# Antibody variants against a DUF2218 domain-containing protein

The target is a DUF2218 domain-containing protein from Chloroflexota, or possibly one domain of it. Its site is mostly helical, with adjoining loops, and mixes hydrophobic, polar and charged side chains.

Target sequence: MYSAVSRVKTEKASRYLKALCNHFDRKVQATYDDNHGDVQFGFGTCQMDAAGDVLTLNIQADDAEQLERVKQVVGGHLVRFAPNESLEVDWVEQA

Starting antibody Fv: VH: EVQLVQSGAEVKKPGSSVKVSCKASGGTFNQYSVSWVRQAPGQGLEWMGVIDLYFDYTDYAQKFQGRVTITADESTSTAYMELSSLRSEDTAVYYCARSLDIANYWAMNYWGQGTLVTVSS VL: NFMLTQPHSVSESPGKTVTISCTRSSGDIGGGYVQWYQQRPGSAPTTVIYRNNQRPSGVPDRFSGSIDSSSNSASLTISGLKTEDEADYYCQSADLKARTSVFGGGTKLTVL

This is the structural model for those sequences.
């Protein structure tokens, strides 16, 4: 099992969590509220937590290529939703 | 049967653009990635980029960043590659290829027939 | 970015076995799946191996793929060589951090 976490600093953490989950719910199974999100991509998963000014993204997949796909999809959509914030989505892989 | 049919050969002048089409049949178009690969005469394969319509993703080789645009039209099951500011060294056969499924984003399991693009004065 | 290095050419007799190597210059060979493509003269490439060792439907089982972490390389092995196996062979793998894909330089297989 491959996993990674990113802690994204933004005053709009809850707003981005809801925007991401609402968008993904159009294509995959997603559930969310103001502070927590769960997205099931089929090739991996993302658990999201909004606390204060930090959006935490916790992702999992079965292999390295699928983990990179989840990074691309989640991180890329977050950056796409925040064109004026220059957000940095840096992933720390976990053993 | 999976098939990728590309548009016909083109002759272009330096400085112009070319847009090659790749029509896919067999299966659901938005559940694959489509890659573009070129091959200059007598040379090896060179990866240009990839598109994924399932999540609206595109990646480009750094060499082509700023000159290549890969798009797709889900309603016609057609992917496109546009290369701008053409030079003579862009003379090549351009191939589209698709993955087996969305989980194999970087793999090229089915190939189009190729499109010769000739850039000459 | 990394490079994938293949021998320029290999040759072997019909019925024999040949192995084509693909060595990754930096980072682990297991960091991304390796694919292998066959290109006969004048034709589009076809895929003979994906995900290191998987054969697409219609590819004979005499084609096999493997990776070796100690030499940081992938290998395409073709047993029971036939004259129709004469082609150029390319390995390919993604550089996941750079979000790009890399082809090897290609190997011309001659069946004598």
């Amino acid at each position: 099992m491959y996993s990674a976490v990113s802690r994204v600093k933004t005053e709009k953490a809850s707003r981005y969590l809801k925007a991401l989950c609402n968008h993904f719910d159009r294509k995959v199974q997603a559930t969310y509220d103001d502070n927590h999100g769960d997205v099931q991509f089929g090739f991996g998963t993302c658990q999201m937590d909004a606390a204060g000014d930090v959006l935490t993204l916790n992702i999992q997949a079965d292999d390295a290529e699928q983990l990179e796909r989840v990074k691309q999809v989640v991180g890329g959509h977050l950056v796409r939703f925040a064109p004026n914030e220059s957000l940095e989505v840096d992933w720390v892989e976990q053993a | 049967e999976v098939q990728l049919v590309q548009s016909g050969a083109e002759v272009k002048k330096p400085g112009s653009s070319v847009k090659v089409s790749c029509k896919a049949s067999g299966g659901t178009f938005n559940q694959y990635s489509v890659s573009w690969v070129r091959q200059a005469p007598g040379q090896g394969l060179e990866w240009m980029g990839v598109i994924d319509l399932y999540f609206d993703y595109t990646d480009y080789a750094q060499k082509f960043q700023g000159r290549v645009t890969i798009t797709a039209d889900e309603s016609t099951s057609t992917a496109y590659m546009e290369l701008s500011s053409l030079r003579s060294e862009d003379t090549a056969v351009y191939y589209c290829a698709r993955s087996l499924d969305i989980a194999n984003y970087w793999a090229m399991n089915y190939w189009g027939q190729g499109t010769l693009v000739t850039v000459s004065s | 970015n990394f490079m994938l290095t293949q021998p320029h050419s290999v040759s072997e007799s019909p019925g024999k076995t040949v192995t084509i190597s693909c060595t990754r210059s930096s980072g682990d060979i297991g960091g991304g799946y390796v694919q292998w493509y066959q290109q006969r003269p004048g034709s589009a490439p076809t895929t003979v191996i994906y995900r290191n060792n998987q054969r697409p439907s219609g590819v004979p089982d005499r084609f096999s793929g493997s990776i070796d972490s100690s030499s940081n390389s992938a290998s395409l092995t073709i047993s029971g060589l036939k004259t129709e196996d004469e082609a150029d062979y390319y390995c390919q793998s993604a550089d996941l951090k750079a979000r790009t894909s890399v082809f090897g330089g290609g190997t011309k297989l001659t069946v004598l």

Numbering is sequential along each chain. All structures and effects on binding are computational predictions, not measurements. Each candidate is built from, and compared with, the best design so far, called the working design.

## Heavy-chain W106Y

In the heavy-chain W106Y variant, the predicted interaction with the target weakens. W106 only grazes target E65, and the variant cannot be placed reliably, so the contacts do not explain the loss.

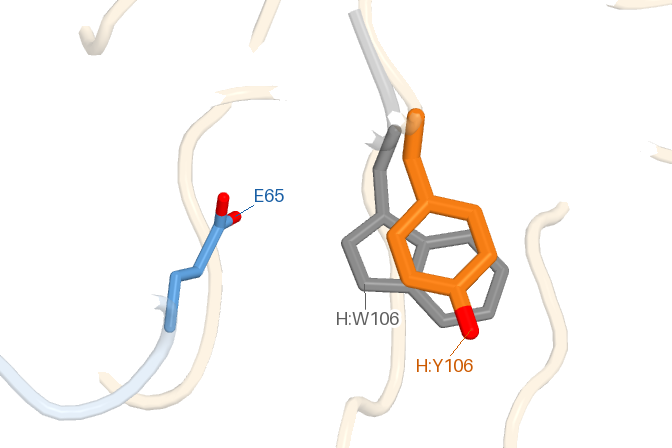
Heavy-chain W106Y overlaid on the earlier pose, with the old side chain gray, the new one orange and target E65 blue. Here and below, any dashes link polar atoms that lie close in one sampled model; a bond that most other predictions lack is treated as absent in the text.

## Heavy-chain I102K/light-chain L96K

Heavy-chain I102K/light-chain L96K reduces predicted target engagement. I102 rests against target F43, and L96 against target A64, E65 and E68. The variant's placement is uncertain, but either lysine may spoil nonpolar packing.

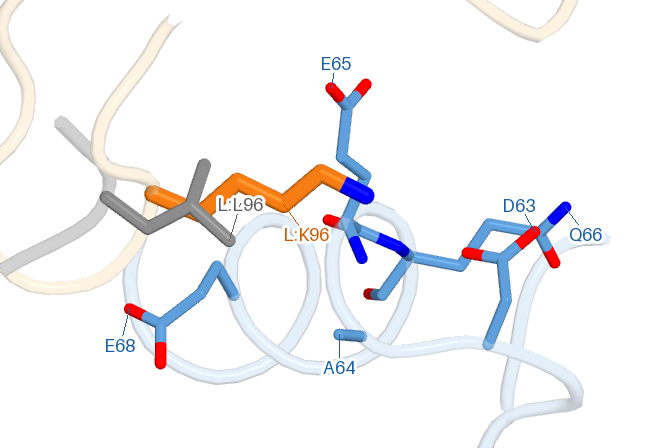
Light-chain L96K overlaid on the earlier pose near target A64, E65 and E68.

## Heavy-chain Y54D/light-chain Y33D

Swapped into the working design, heavy-chain Y54D/light-chain Y33D impairs modelled binding. Y54 contacts target K27 and V28, while Y33 packs and hydrogen-bonds with target D63 and E65. No dependable pose emerges; lost ring packing and repulsion near those acids are plausible causes.

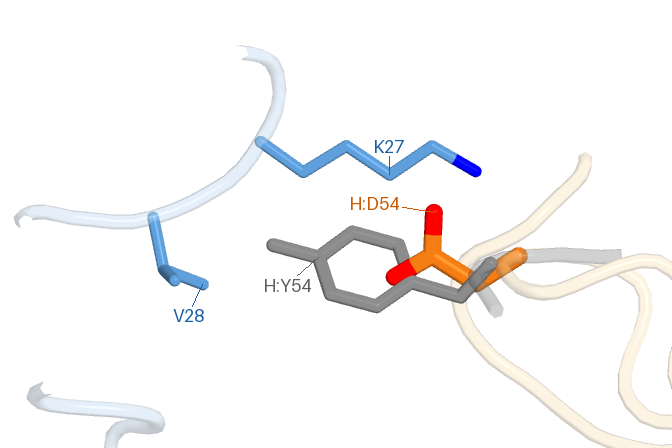
Heavy-chain Y54D overlaid on the earlier pose near target K27 and V28.

## Heavy-chain D56K/Y57H

The heavy-chain D56K/Y57H variant shows poorer predicted binding. The D56 backbone hydrogen-bonds to target R80, and Y57 lies along target Q72, V73, G76 and H77. The new contacts are unresolved, but added positive charge or the smaller ring could be responsible.

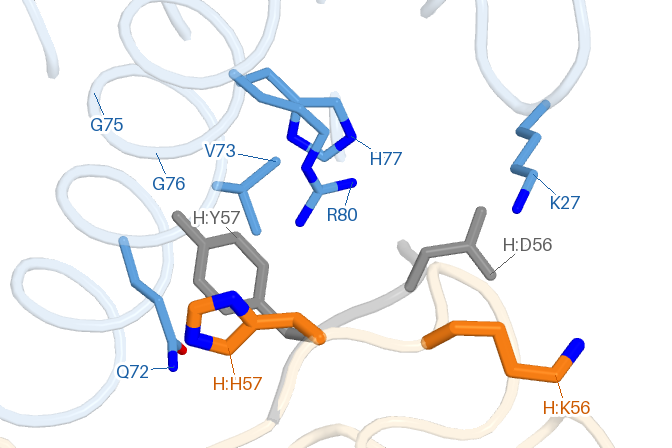
Heavy-chain D56K/Y57H overlaid on the earlier pose near target Q72, H77 and R80.

## Heavy-chain D52S/light-chain G32T

With heavy-chain D52S/light-chain G32T, expected binding goes down. D52 forms a salt bridge with target R69, whereas G32 only skims target E65. The variant has no reliable pose; losing the charge pair is a likely cause, though not isolated.

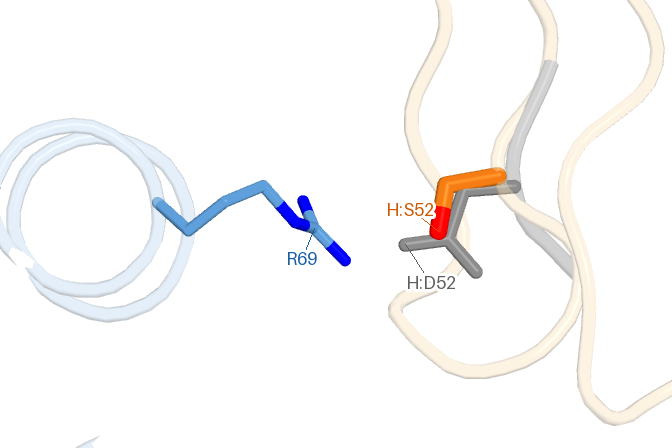
Heavy-chain D52S overlaid on the earlier pose near target R69.

## Heavy-chain Y57F/light-chain G32Q

In the heavy-chain Y57F/light-chain G32Q variant, the computed interaction weakens. Y57 hydrogen-bonds to the backbone of target Q72, which may require its hydroxyl, and glutamine may crowd target E65. Without a dependable pose, both remain conjecture.

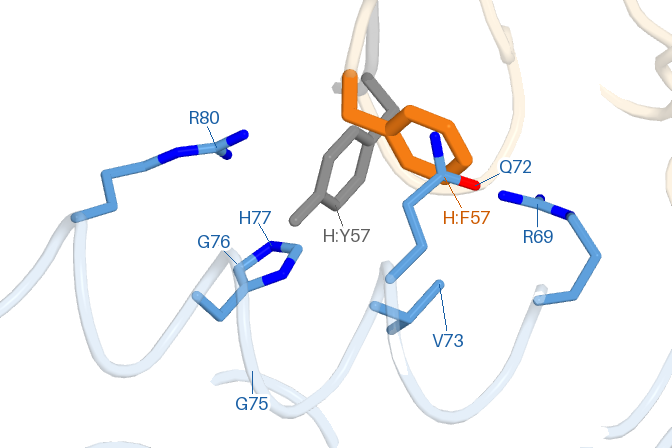
Heavy-chain Y57F overlaid on the earlier pose near target Q72, V73 and H77.

## Light-chain R51K

Light-chain R51K leaves predicted engagement comparable to the working design. The salt bridge to target D63 disappears and lysine finds no lasting partner, suggesting that this pair contributes little here. The starting Fv remains the working design.

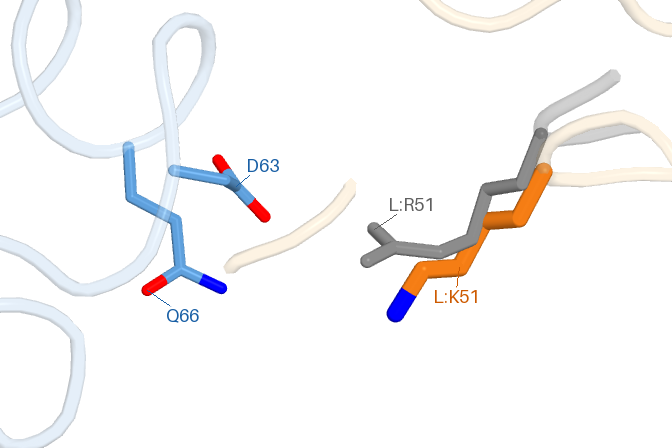
Light-chain R51K near target D63 and Q66.

## Light-chain G32S

Introduced into the working design, light-chain G32S boosts modelled binding. Where glycine hardly reaches target E65, serine hydrogen-bonds to it. This apparently outweighs lost packing between heavy-chain Y57 and target G76, and the mutation is carried forward.

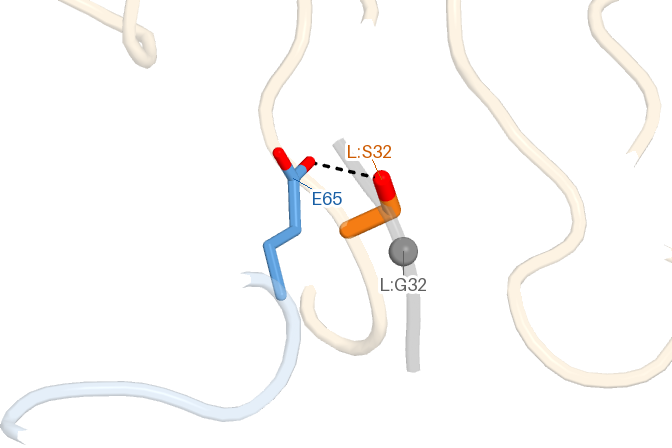
Light-chain G32S beside target E65.

## Heavy-chain Y54L/light-chain R99S

The heavy-chain Y54L/light-chain R99S variant shows essentially unchanged predicted binding. L54 still contacts target K27 but loses the bond to that residue's backbone and the packing against target V28. S99 keeps a hydrogen bond to target Q72 without arginine's packing. Neither mutation is adopted here.

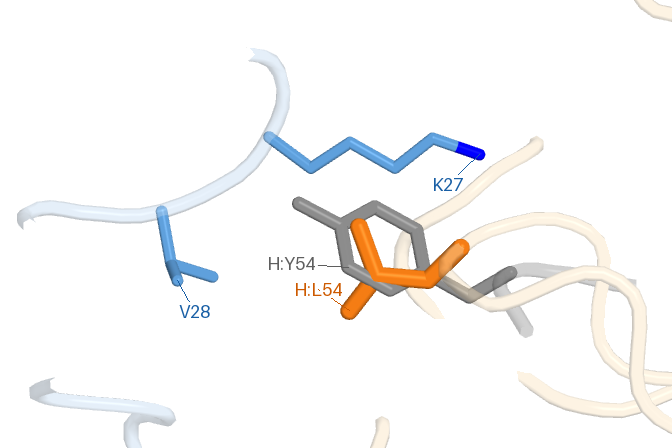
Heavy-chain Y54L near target K27 and V28.

## Heavy-chain F55R

With heavy-chain F55R, expected binding drops sharply. F55 sits among target F24, F41, F43 and V73. The variant cannot be positioned with confidence, probably because this hydrophobic cluster accommodates a charge poorly.

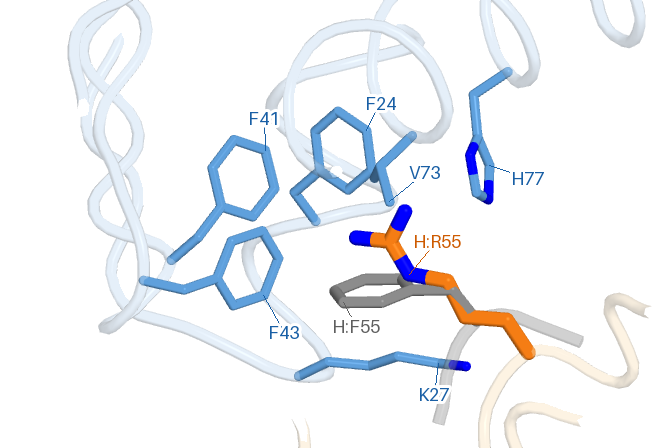
Heavy-chain F55R overlaid on the earlier pose near target F24, F41, F43 and V73.

## Heavy-chain A103L/light-chain G31R

In the heavy-chain A103L/light-chain G31R variant, the predicted interaction strengthens. Both original residues make only marginal contact. L103 now packs against target F43, and its backbone hydrogen-bonds to target Q66. R31 meets target A64 and forms salt bridges with target E68 and E93. Either mutation could supply the gain, and both are kept.

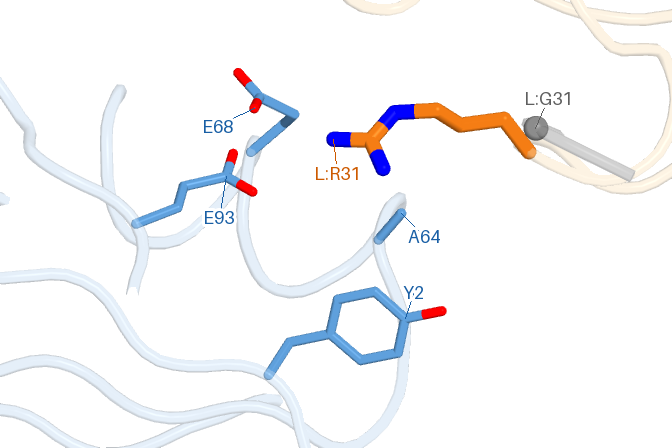
Light-chain G31R near target A64, E68 and E93.

## Heavy-chain D56N/light-chain Y33G

Heavy-chain D56N/light-chain Y33G greatly reduces computed engagement. Heavy-chain position 56 only brushes target R80 before and after. Glycine keeps the backbone bond to target E65 but loses tyrosine's packing and its hydrogen bond to target D63, making Y33G the likelier cause.

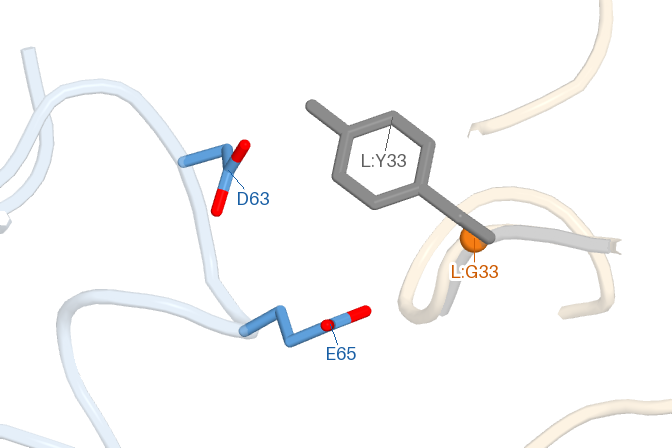
Light-chain Y33G near target D63 and E65.

## Heavy-chain Y54D

Placed in the working design, heavy-chain Y54D severely impairs modelled binding. Y54 lies against target K27 and V28, and the variant yields no trustworthy pose. Stripping water from a carboxylate at this partly nonpolar spot may be costly despite the nearby lysine.

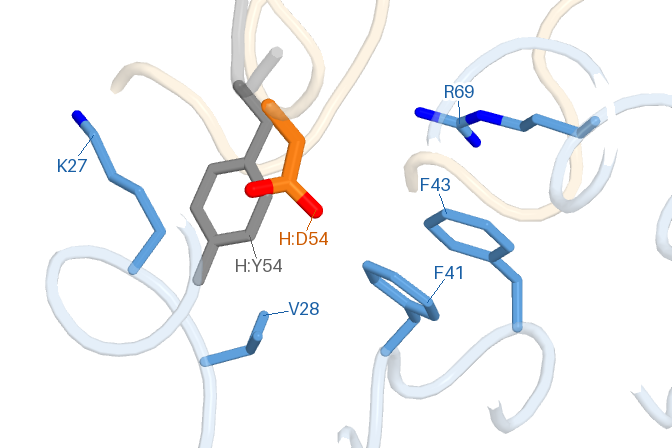
Heavy-chain Y54D overlaid on the earlier pose near target K27, V28, F41 and F43.

## Light-chain S32R

The light-chain S32R variant shows much poorer predicted binding. Serine rests against target E65, whereas arginine holds no stable contact despite its complementary charge. Light-chain R31 also loses its salt bridge to target E68, suggesting that the added bulk or charge disturbs the loop.

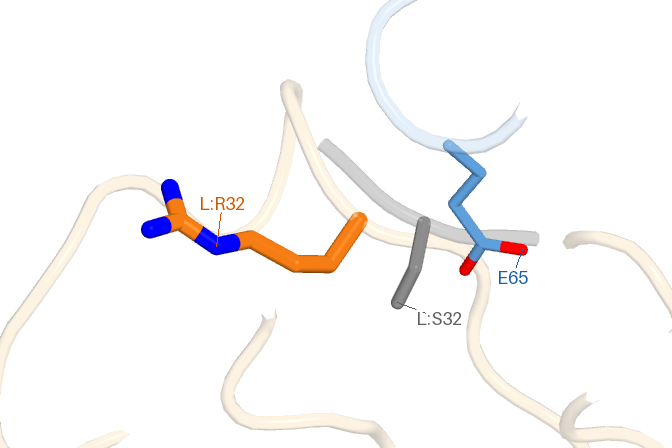
Light-chain S32R beside target E65.

## Heavy-chain F55Y/light-chain R31H

With heavy-chain F55Y/light-chain R31H, expected binding goes down. Y55 keeps phenylalanine's packing partners, while H31 loses the salt bridges and scarcely reaches target A64. The cost could come from histidine or from a hydroxyl entering the hydrophobic cluster.

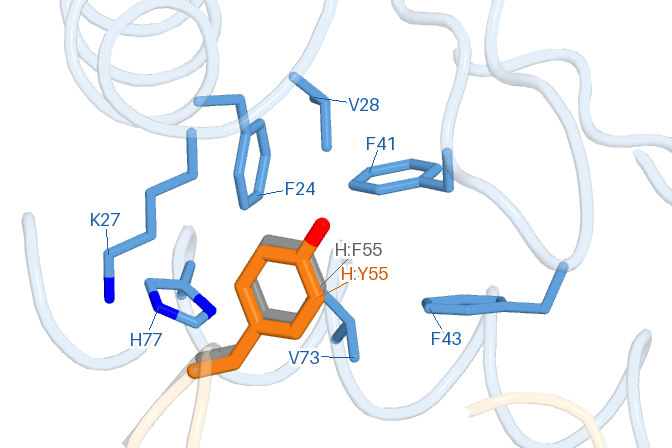
Heavy-chain F55Y among target F24, F41, F43, V73 and H77.

## Heavy-chain Y105D/W106K

In the heavy-chain Y105D/W106K variant, the computed interaction weakens greatly. D105 still lies against target R69, but K106 largely loses the packing that W106 now makes with target E65. Light-chain contacts with target D63, E65 and E68 are also lost. Complementary charges appear to be poor substitutes for aromatic bulk here.

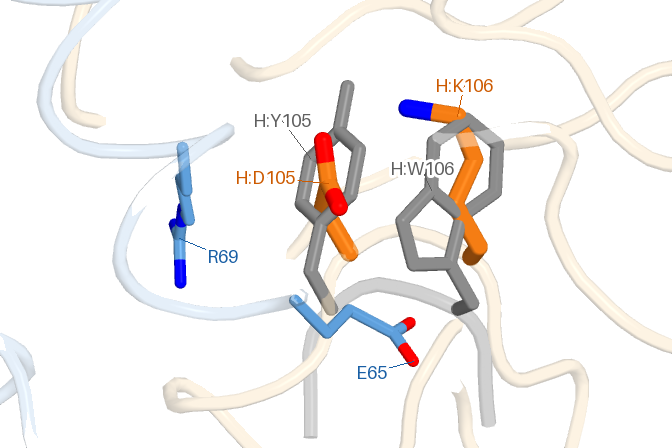
Heavy-chain Y105D/W106K near target E65 and R69.

## Heavy-chain Y54L

Heavy-chain Y54L alone improves predicted engagement. Tyrosine's packing against target K27 and V28 goes, and leucine simply hydrogen-bonds to K27 through its own backbone, so the contacts do not explain the gain. Light-chain R99S or the different background may have masked it earlier. The mutation is carried forward.

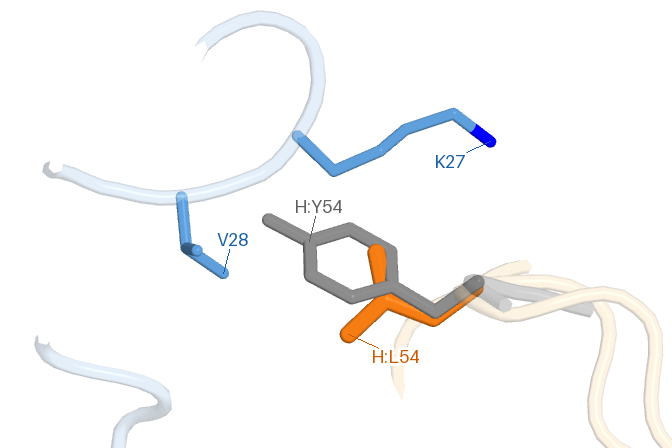
Heavy-chain Y54L beside target K27 and V28.

## Heavy-chain D59S/light-chain R31M

Swapped into the working design, heavy-chain D59S/light-chain R31M boosts modelled binding. D59 only grazes target Q72, and serine makes no persistent contact. M31 gives up arginine's salt bridges but removes a like charge near target K71. Elsewhere, the heavy-chain F55 and D56 backbones gain hydrogen bonds to target R80, and heavy-chain Y57 meets target G76. Reduced repulsion or a better seated heavy-chain loop may account for the gain. Both mutations are kept.

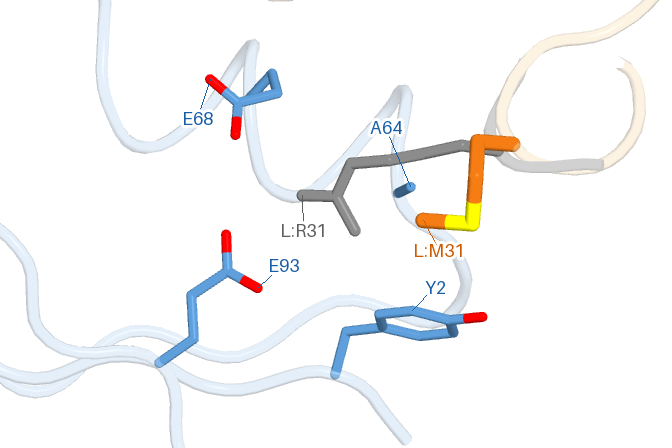
Light-chain R31M near target A64, E68 and E93.

## The resulting design

The best design overall carries heavy-chain Y54L/D59S/A103L and light-chain G31M/G32S. Its interface is confidently modelled, and its predicted binding is far better than that of the starting Fv.

Final sequence: VH: EVQLVQSGAEVKKPGSSVKVSCKASGGTFNQYSVSWVRQAPGQGLEWMGVIDLLFDYTSYAQKFQGRVTITADESTSTAYMELSSLRSEDTAVYYCARSLDILNYWAMNYWGQGTLVTVSS VL: NFMLTQPHSVSESPGKTVTISCTRSSGDIGMSYVQWYQQRPGSAPTTVIYRNNQRPSGVPDRFSGSIDSSSNSASLTISGLKTEDEADYYCQSADLKARTSVFGGGTKLTVL

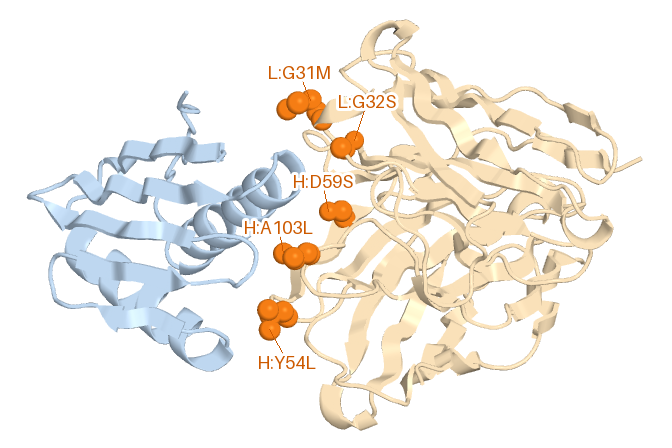
The final complex, with the target pale blue, the binder pale orange and side chains that differ from the start as orange spheres.

## What this target wants from a binder

The predictions favor a nonpolar core: heavy-chain F55 among target F24, F41, F43 and V73, with heavy-chain I102 and L103 against F43. Aromatic residues surround it, with heavy-chain Y57 along the target helix from Q72 to R80, heavy-chain Y105 on target R69, and heavy-chain W106 and light-chain Y33 on target E65. Single mutations support leucine at heavy-chain 54, tryptophan over tyrosine at heavy-chain 106, and a small, polar serine at light-chain 32. Most other preferences rest on paired mutations.

Salt bridges appear to matter unevenly. Heavy-chain D52 opposite target R69 seems worth keeping, whereas the bridges from light-chain 31 and 51 appear dispensable. Above all, the predictions disfavor trading a packing residue for a charged one, as in heavy-chain F55R or Y54D or light-chain S32R, even when an opposite charge lies nearby on the target.